User: The target is a bacterial HTH cro/C1-type domain-containing protein: MAGSLGIRIRMARQRKKMTQGELAAELRVSRSAVGNWESVTGISPSSARLIAIALATEVSYEWLATGRGEPSLCEDWTPAADAELVDDPVERSLLHAFRHARSATRRMVLQMLEARATART
The starting design is a 68-residue minibinder: SPLITEKQATRLIMELLIEFIAEADALLDYYEPYEGSKKAMKEKEESLQRLMDEYMAKMAVVDALASN

The predicted pose of the binder on its target:
């Protein structure tokens, strides 16, 4: 069973072994703001803040926002032994952007795509 | 709003993902402790939210077209 949003934020932070102060520092908020997010009676972060929290703690945005699914991200992309030729300019741009992205970004994008695929069953 | 083909929706999604990647990397740069401002971070967070919303909407269209 998924917990409340505050509980999921705490779980995400603790999975990354971060203190409230460390998460606050990364997000440029006060430690008390993080405490309020995690509190039963506190104010929930905005939707935009949830994306930032998911990136910082490397969890699935869908799980964090809704409780559905699992907190774990997909395994990161690894280089293939062979190169594939891609002719379409937009597809080439996407592959180039993805391959040069930071690991946290790549994993979030992969999870966004994987979550859709599993939801269709 | 007007209907689009699955091909058109897919292309728009790829373009959204390219932009999402760029904005997410830019936000992650502000997590490093030596530079960045709260205002600049907030602008990137808001940009990511708009991109996520549009991504979800476009994927819903693709799902509807694929299930006929």
């Amino acid at each position: 069973m998924a917990g409340s949003l505050g509980i999921r934020i705490r779980m995400a932070r603790q999975r990354k072994k971060m203190t409230q102060g460390e998460l606050a520092a990364e997000l440029r908020v006060s430690r008390s703001a993080v405490g309020n997010w995690e509190s039963v009676t506190g104010i929930s972060p905005s939707s935009a803040r949830l994306i930032a929290i998911a990136l910082a703690t490397e969890v699935s945005y869908e799980w964090l926002a809704t409780g559905r699914g699992e907190p774990s991200l997909c395994e990161d992309w690894t280089p293939a032994a062979d190169a594939e030729l891609v002719d379409d300019p937009v597809e080439r741009s996407l592959l180039h952007a993805f391959r040069h992205a930071r690991s946290a970004t790549r994993r979030m994008v992969l999870q966004m795509l994987e979550a859709r695929a599993t939801a269709r069953t | 709003s007007p209907l689009i083909t699955e091909k058109q929706a897919t292309r728009l999604i790829m373009e959204l993902l390219i932009e999402f990647i760029a904005e997410a990397d830019a936000l992650l740069d502000y997590y490093e402790p030596y530079e960045g401002s709260k205002k600049a971070m907030k602008e990137k967070e808001e940009s990511l939210q708009r991109l996520m919303d549009e991504y979800m909407a476009k994927m819903a269209v693709v799902d509807a077209l694929a299930s006929n």
Where does it sit?

Expert: Its two helices meet the target's helical stretch from Val90 to Arg120 and patches around Arg28 and Ala52. All structures and binding effects here are computed, with nothing measured.

User: Binder Gln49 touches target Ser47, Ala48 and Ile51, hydrogen-bonding to Ala48's backbone. Could Q49I give a tighter hold?

Expert: No, the predicted hold is far looser, with no reliable pose. Isoleucine cannot form that hydrogen bond, which may explain the loss.

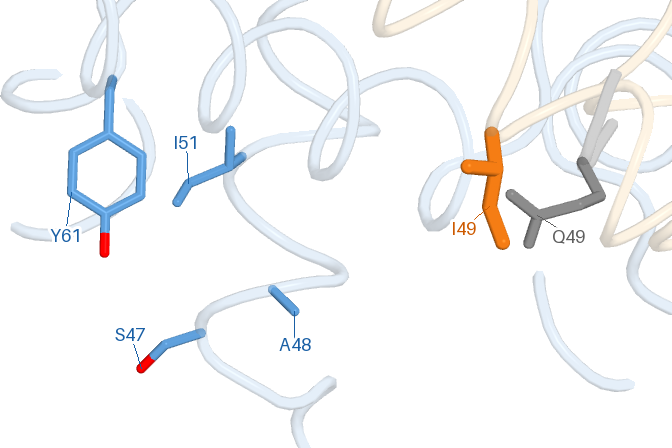
Q49I near target Ser47, Ala48 and Ile51, with the old side chain gray, the new orange and the target blue. These views use one predicted model apiece and draw its polar contacts as dashes; the text follows the consensus of the predictions, so the two can differ.

User: Binder Met41 rests against target Leu27 and Arg28. How does M41V bind compared with the reference, the best design so far?

Expert: More weakly, in the model. Valine seems too short to keep contact, and binder Tyr31 loses its hydrogen bond to target Ala52.

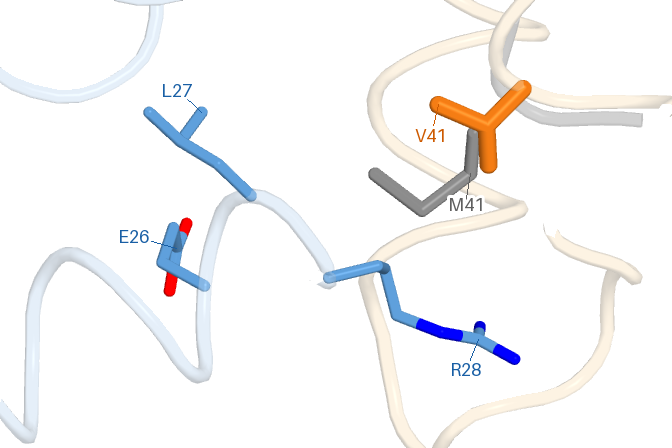
M41V beside target Leu27 and Arg28.

User: Binder Phe20 nestles against target Met108, Val109 and Met112. How does F20K alter the interaction?

Expert: The predicted interaction is greatly diminished, and placement becomes uncertain. Burying a charge in this greasy patch is probably costly.

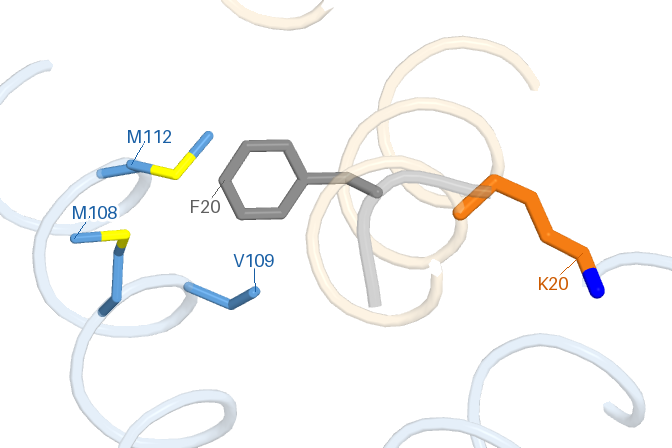
F20K overlaid near target Met108, Val109 and Met112.

User: Binder Tyr30's backbone hydrogen-bonds to target Arg28. Is Y30F an upgrade or a downgrade?

Expert: Neither; a sideways move in the predictions. The bond survives, presumably because it never involves the hydroxyl.

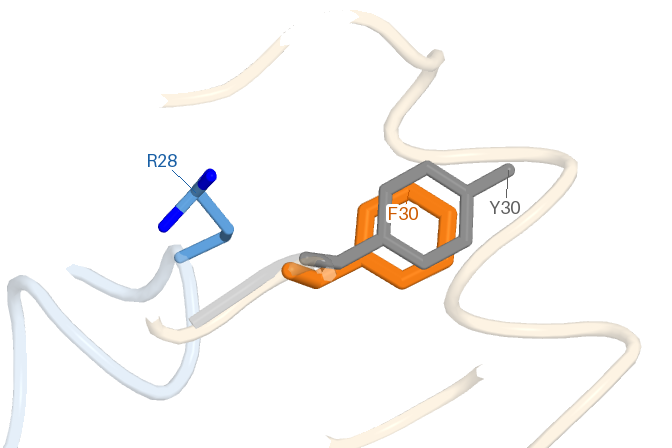
Y30F beside target Arg28.

User: Binder Asp29 and Glu45 form salt bridges with target Arg102 and Arg49 respectively, and Glu45 also touches Ala52. Could D29Q+E45L tighten the hold?

Expert: No, a much looser hold is expected, without a dependable pose. Losing both charge pairs is a plausible cause, but neither mutation can be singled out.

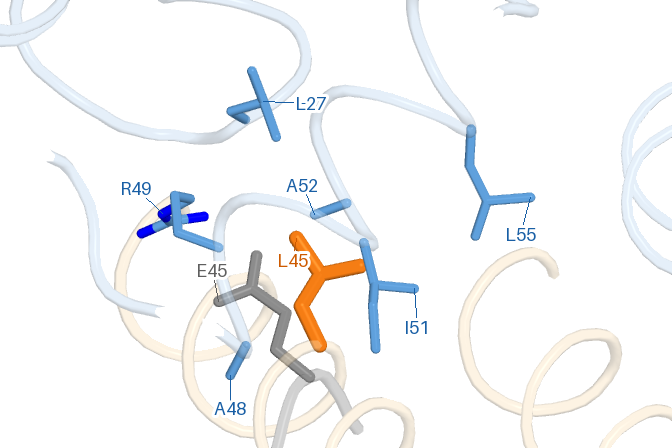
E45L overlaid near target Arg49 and Ala52.

User: Binder Tyr31 contacts target Glu26, Leu27 and Ala56 and hydrogen-bonds to Ala52's backbone. Describe how Y31F binds.

Expert: It is modelled as binding far more weakly, with no trustworthy placement. Only the hydroxyl is removed, so its hydrogen bond likely anchors this pose.

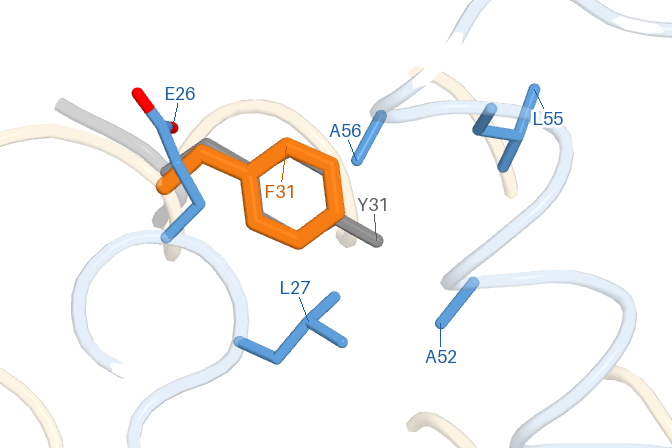
Y31F near target Glu26, Leu27, Ala52 and Ala56.

User: Binder Leu28 leans on target Arg102. What does L28Q do to the interaction?

Expert: It leaves the predicted interaction about the same. Glutamine keeps that contact and hydrogen-bonds to target Thr105, perhaps offsetting the loss of a hydrophobic side chain.

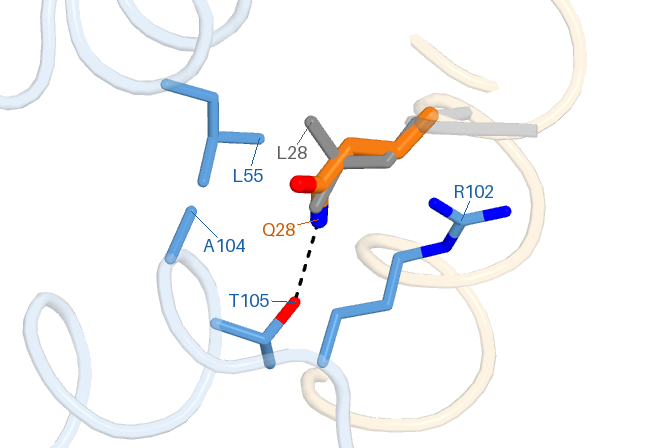
L28Q near target Arg102 and Thr105.

User: Binder Arg11 forms a salt bridge with target Asp88 and touches Val90. Is R11L a step up or down?

Expert: Neither, by prediction. Leucine retains only the Val90 contact, suggesting the salt bridge adds little.

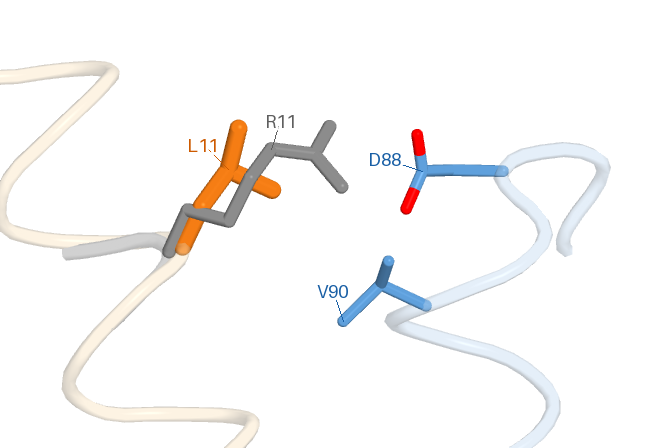
R11L near target Asp88 and Val90.

User: Binder Pro33 grazes target Arg28, and binder Met59 meets target Arg116. Could P33K+M59Q give a firmer grip?

Expert: No, the computed grip stays similar. Both replacements keep those contacts. Binder Tyr31 trades its Ala52 hydrogen bond for one to target Arg28, which may compensate.

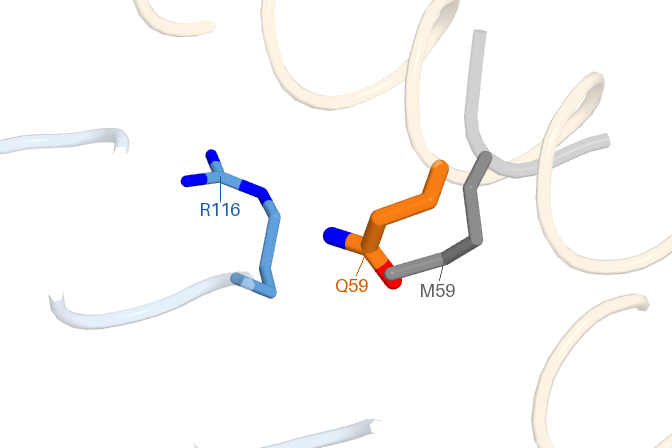
M59Q beside target Arg116.

User: Back at binder Leu28, against target Arg102, how does L28M compare with the reference?

Expert: It is predicted to bind more weakly. Methionine keeps Arg102 and reaches target Leu55, but binder Tyr31 loses its contacts with target Ala52 and Ala56. The added contact may come at that neighbor's expense.

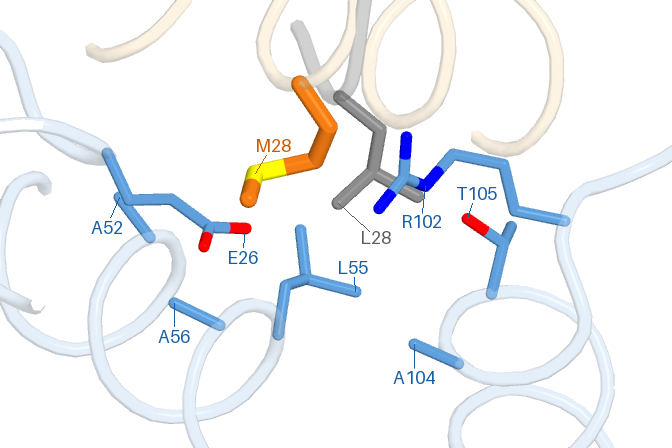
L28M near target Leu55 and Arg102.

User: Binder Leu27 touches target Ala52, and binder Leu28 touches target Arg102. How does L27Y+L28E change the interaction?

Expert: It is sharply diminished in the model, which finds no convincing pose. Tyrosine might crowd the interface or glutamate might be awkwardly buried; their effects cannot be separated.

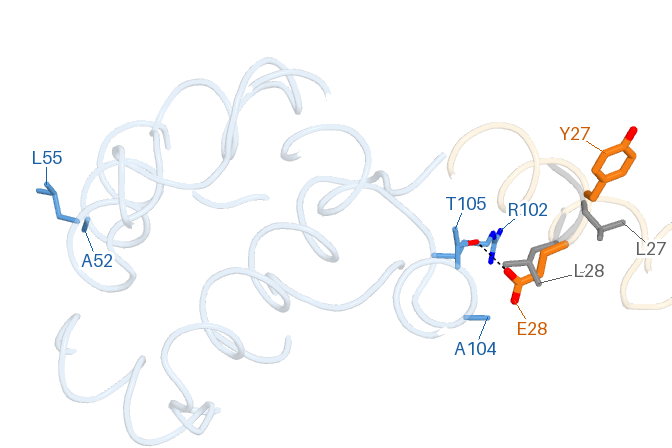
L27Y+L28E near target Ala52, Leu55 and Arg102.

User: Binder Asp25 contacts target Ala101 and Arg102, hydrogen-bonding to Arg102's backbone and to Thr105. Is D25F an upgrade or a downgrade?

Expert: A predicted upgrade, and it becomes the reference. Phenylalanine makes no lasting contact, but the pose shifts. Binder Glu6, Ile13 and Leu17 gain target Arg120, Arg116 and Leu113 respectively, while contacts with target Glu26, Arg28 and Ala52 are lost. The gain probably comes from this repositioning.

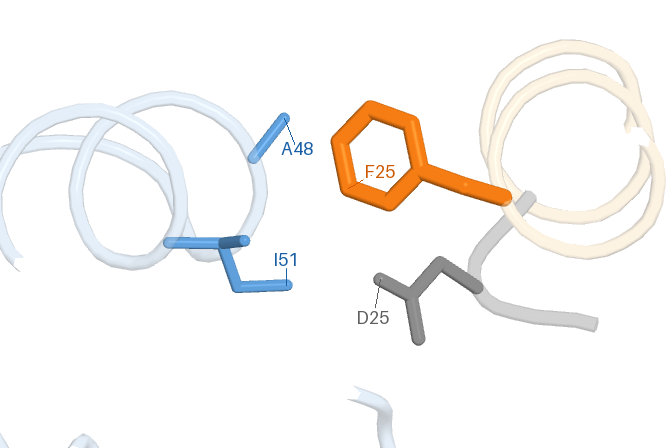
D25F in superimposed designs, with target Ala48 and Ile51.

User: Binder Glu15 only brushes target Val90. Could E15L tighten the hold?

Expert: Yes, a tighter hold is predicted, and this mutant is the new reference. Leucine settles against Val90, likely a better partner for that hydrophobic side chain than charged glutamate.

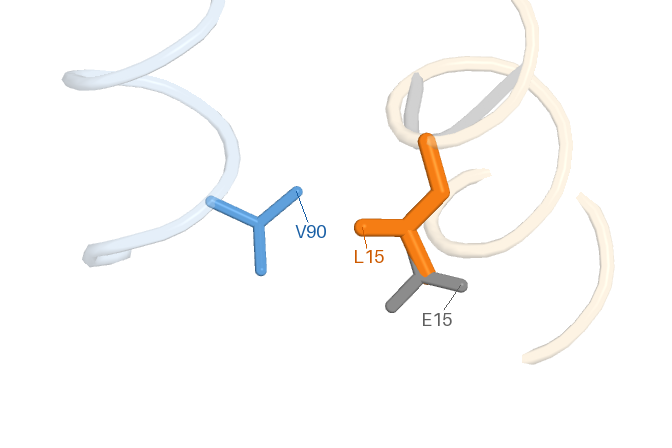
E15L in superimposed designs, beside target Val90.

User: Binder Glu23 has no persistent target contact. Describe how E23K binds.

Expert: Much as the reference does, in the model. Lysine also stays clear of the target, which probably explains why reversing the charge matters little.

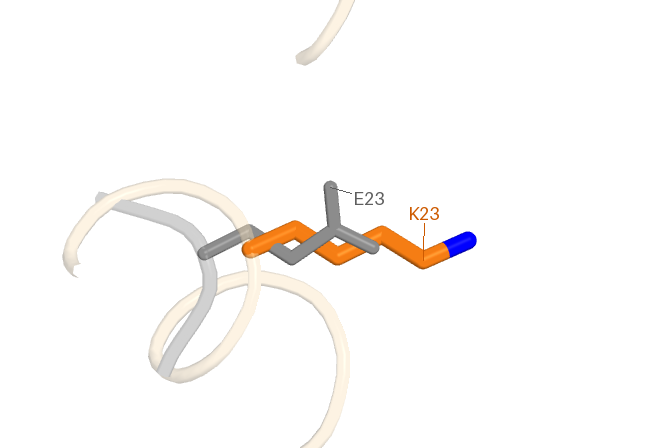
E23K, with no target residue close enough to draw.

User: Binder Arg11 now touches just target Val90, and binder Phe25 has no stable partner. How does R11H+F25Q alter the interaction?

Expert: The computed interaction is enhanced, so both mutations join the reference. Histidine touches and hydrogen-bonds to target Asp88. Glutamine contacts target Ala101 and Arg102, restoring the hydrogen bonds to Arg102's backbone and Thr105, while binder Asp29 regains its Arg102 salt bridge. These polar contacts plausibly help, though neither mutation can take sole credit.

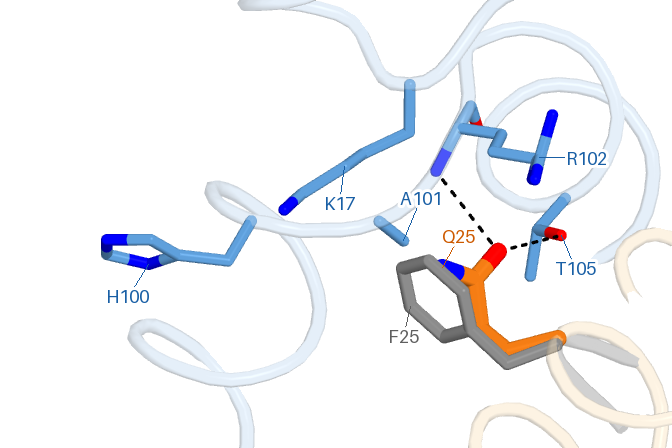
F25Q in superimposed designs, near target Ala101, Arg102 and Thr105.

User: Binder Glu35, in the loop, holds no regular target contact at this point. Is E35K an upgrade or a downgrade?

Expert: Neither, according to the prediction. Lysine finds no partner either, so charge here seems unimportant.

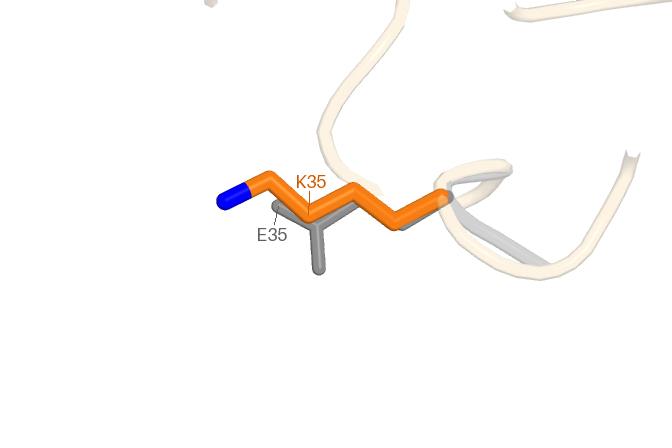
E35K, with no target residue near enough to show.

User: Which design is best overall?

Expert: The one carrying R11H+E15L+D25Q, predicted to bind far better than the start, with a confidently modelled interface: SPLITEKQATHLIMLLLIEFIAEAQALLDYYEPYEGSKKAMKEKEESLQRLMDEYMAKMAVVDALASN

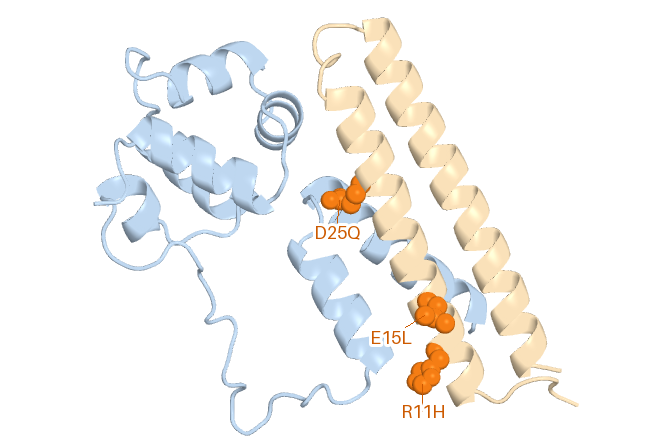
The final complex, target pale blue and binder pale orange, with side chains that differ from the start as orange spheres.

User: What does this target want from a binder?

Expert: The predictions favor a hydrophobic face along the target's Val90 to Arg116 stretch. Binder Met14, Leu15, Leu17 and Ile18 cover the area around target Val90 and Leu94, and binder Ile21 meets target Ala97 and Phe98. Binder Phe20, Leu48, Met52, Met56 and Met59 surround target Met108 and Met112.

At the edges, they favor neutral hydrogen-bonding side chains, with the pairing of binder His11 at target Asp88 and binder Gln25 at target Arg102 and Thr105. Acids meet the target's arginines: binder Asp29 and Glu32 at Arg102, and binder Asp63 at Arg116 and Arg120. Many of these contacts are never mutated, so their individual worth is unknown.

The predictions argue against lysine at binder position 20, and prefer leucine to glutamate at 15. In the starting pose they also disfavor Y31F, Q49I, M41V, L28M, D29Q+E45L and L27Y+L28E, although binder positions 27, 31, 41, 45 and 49 lie outside the final interface.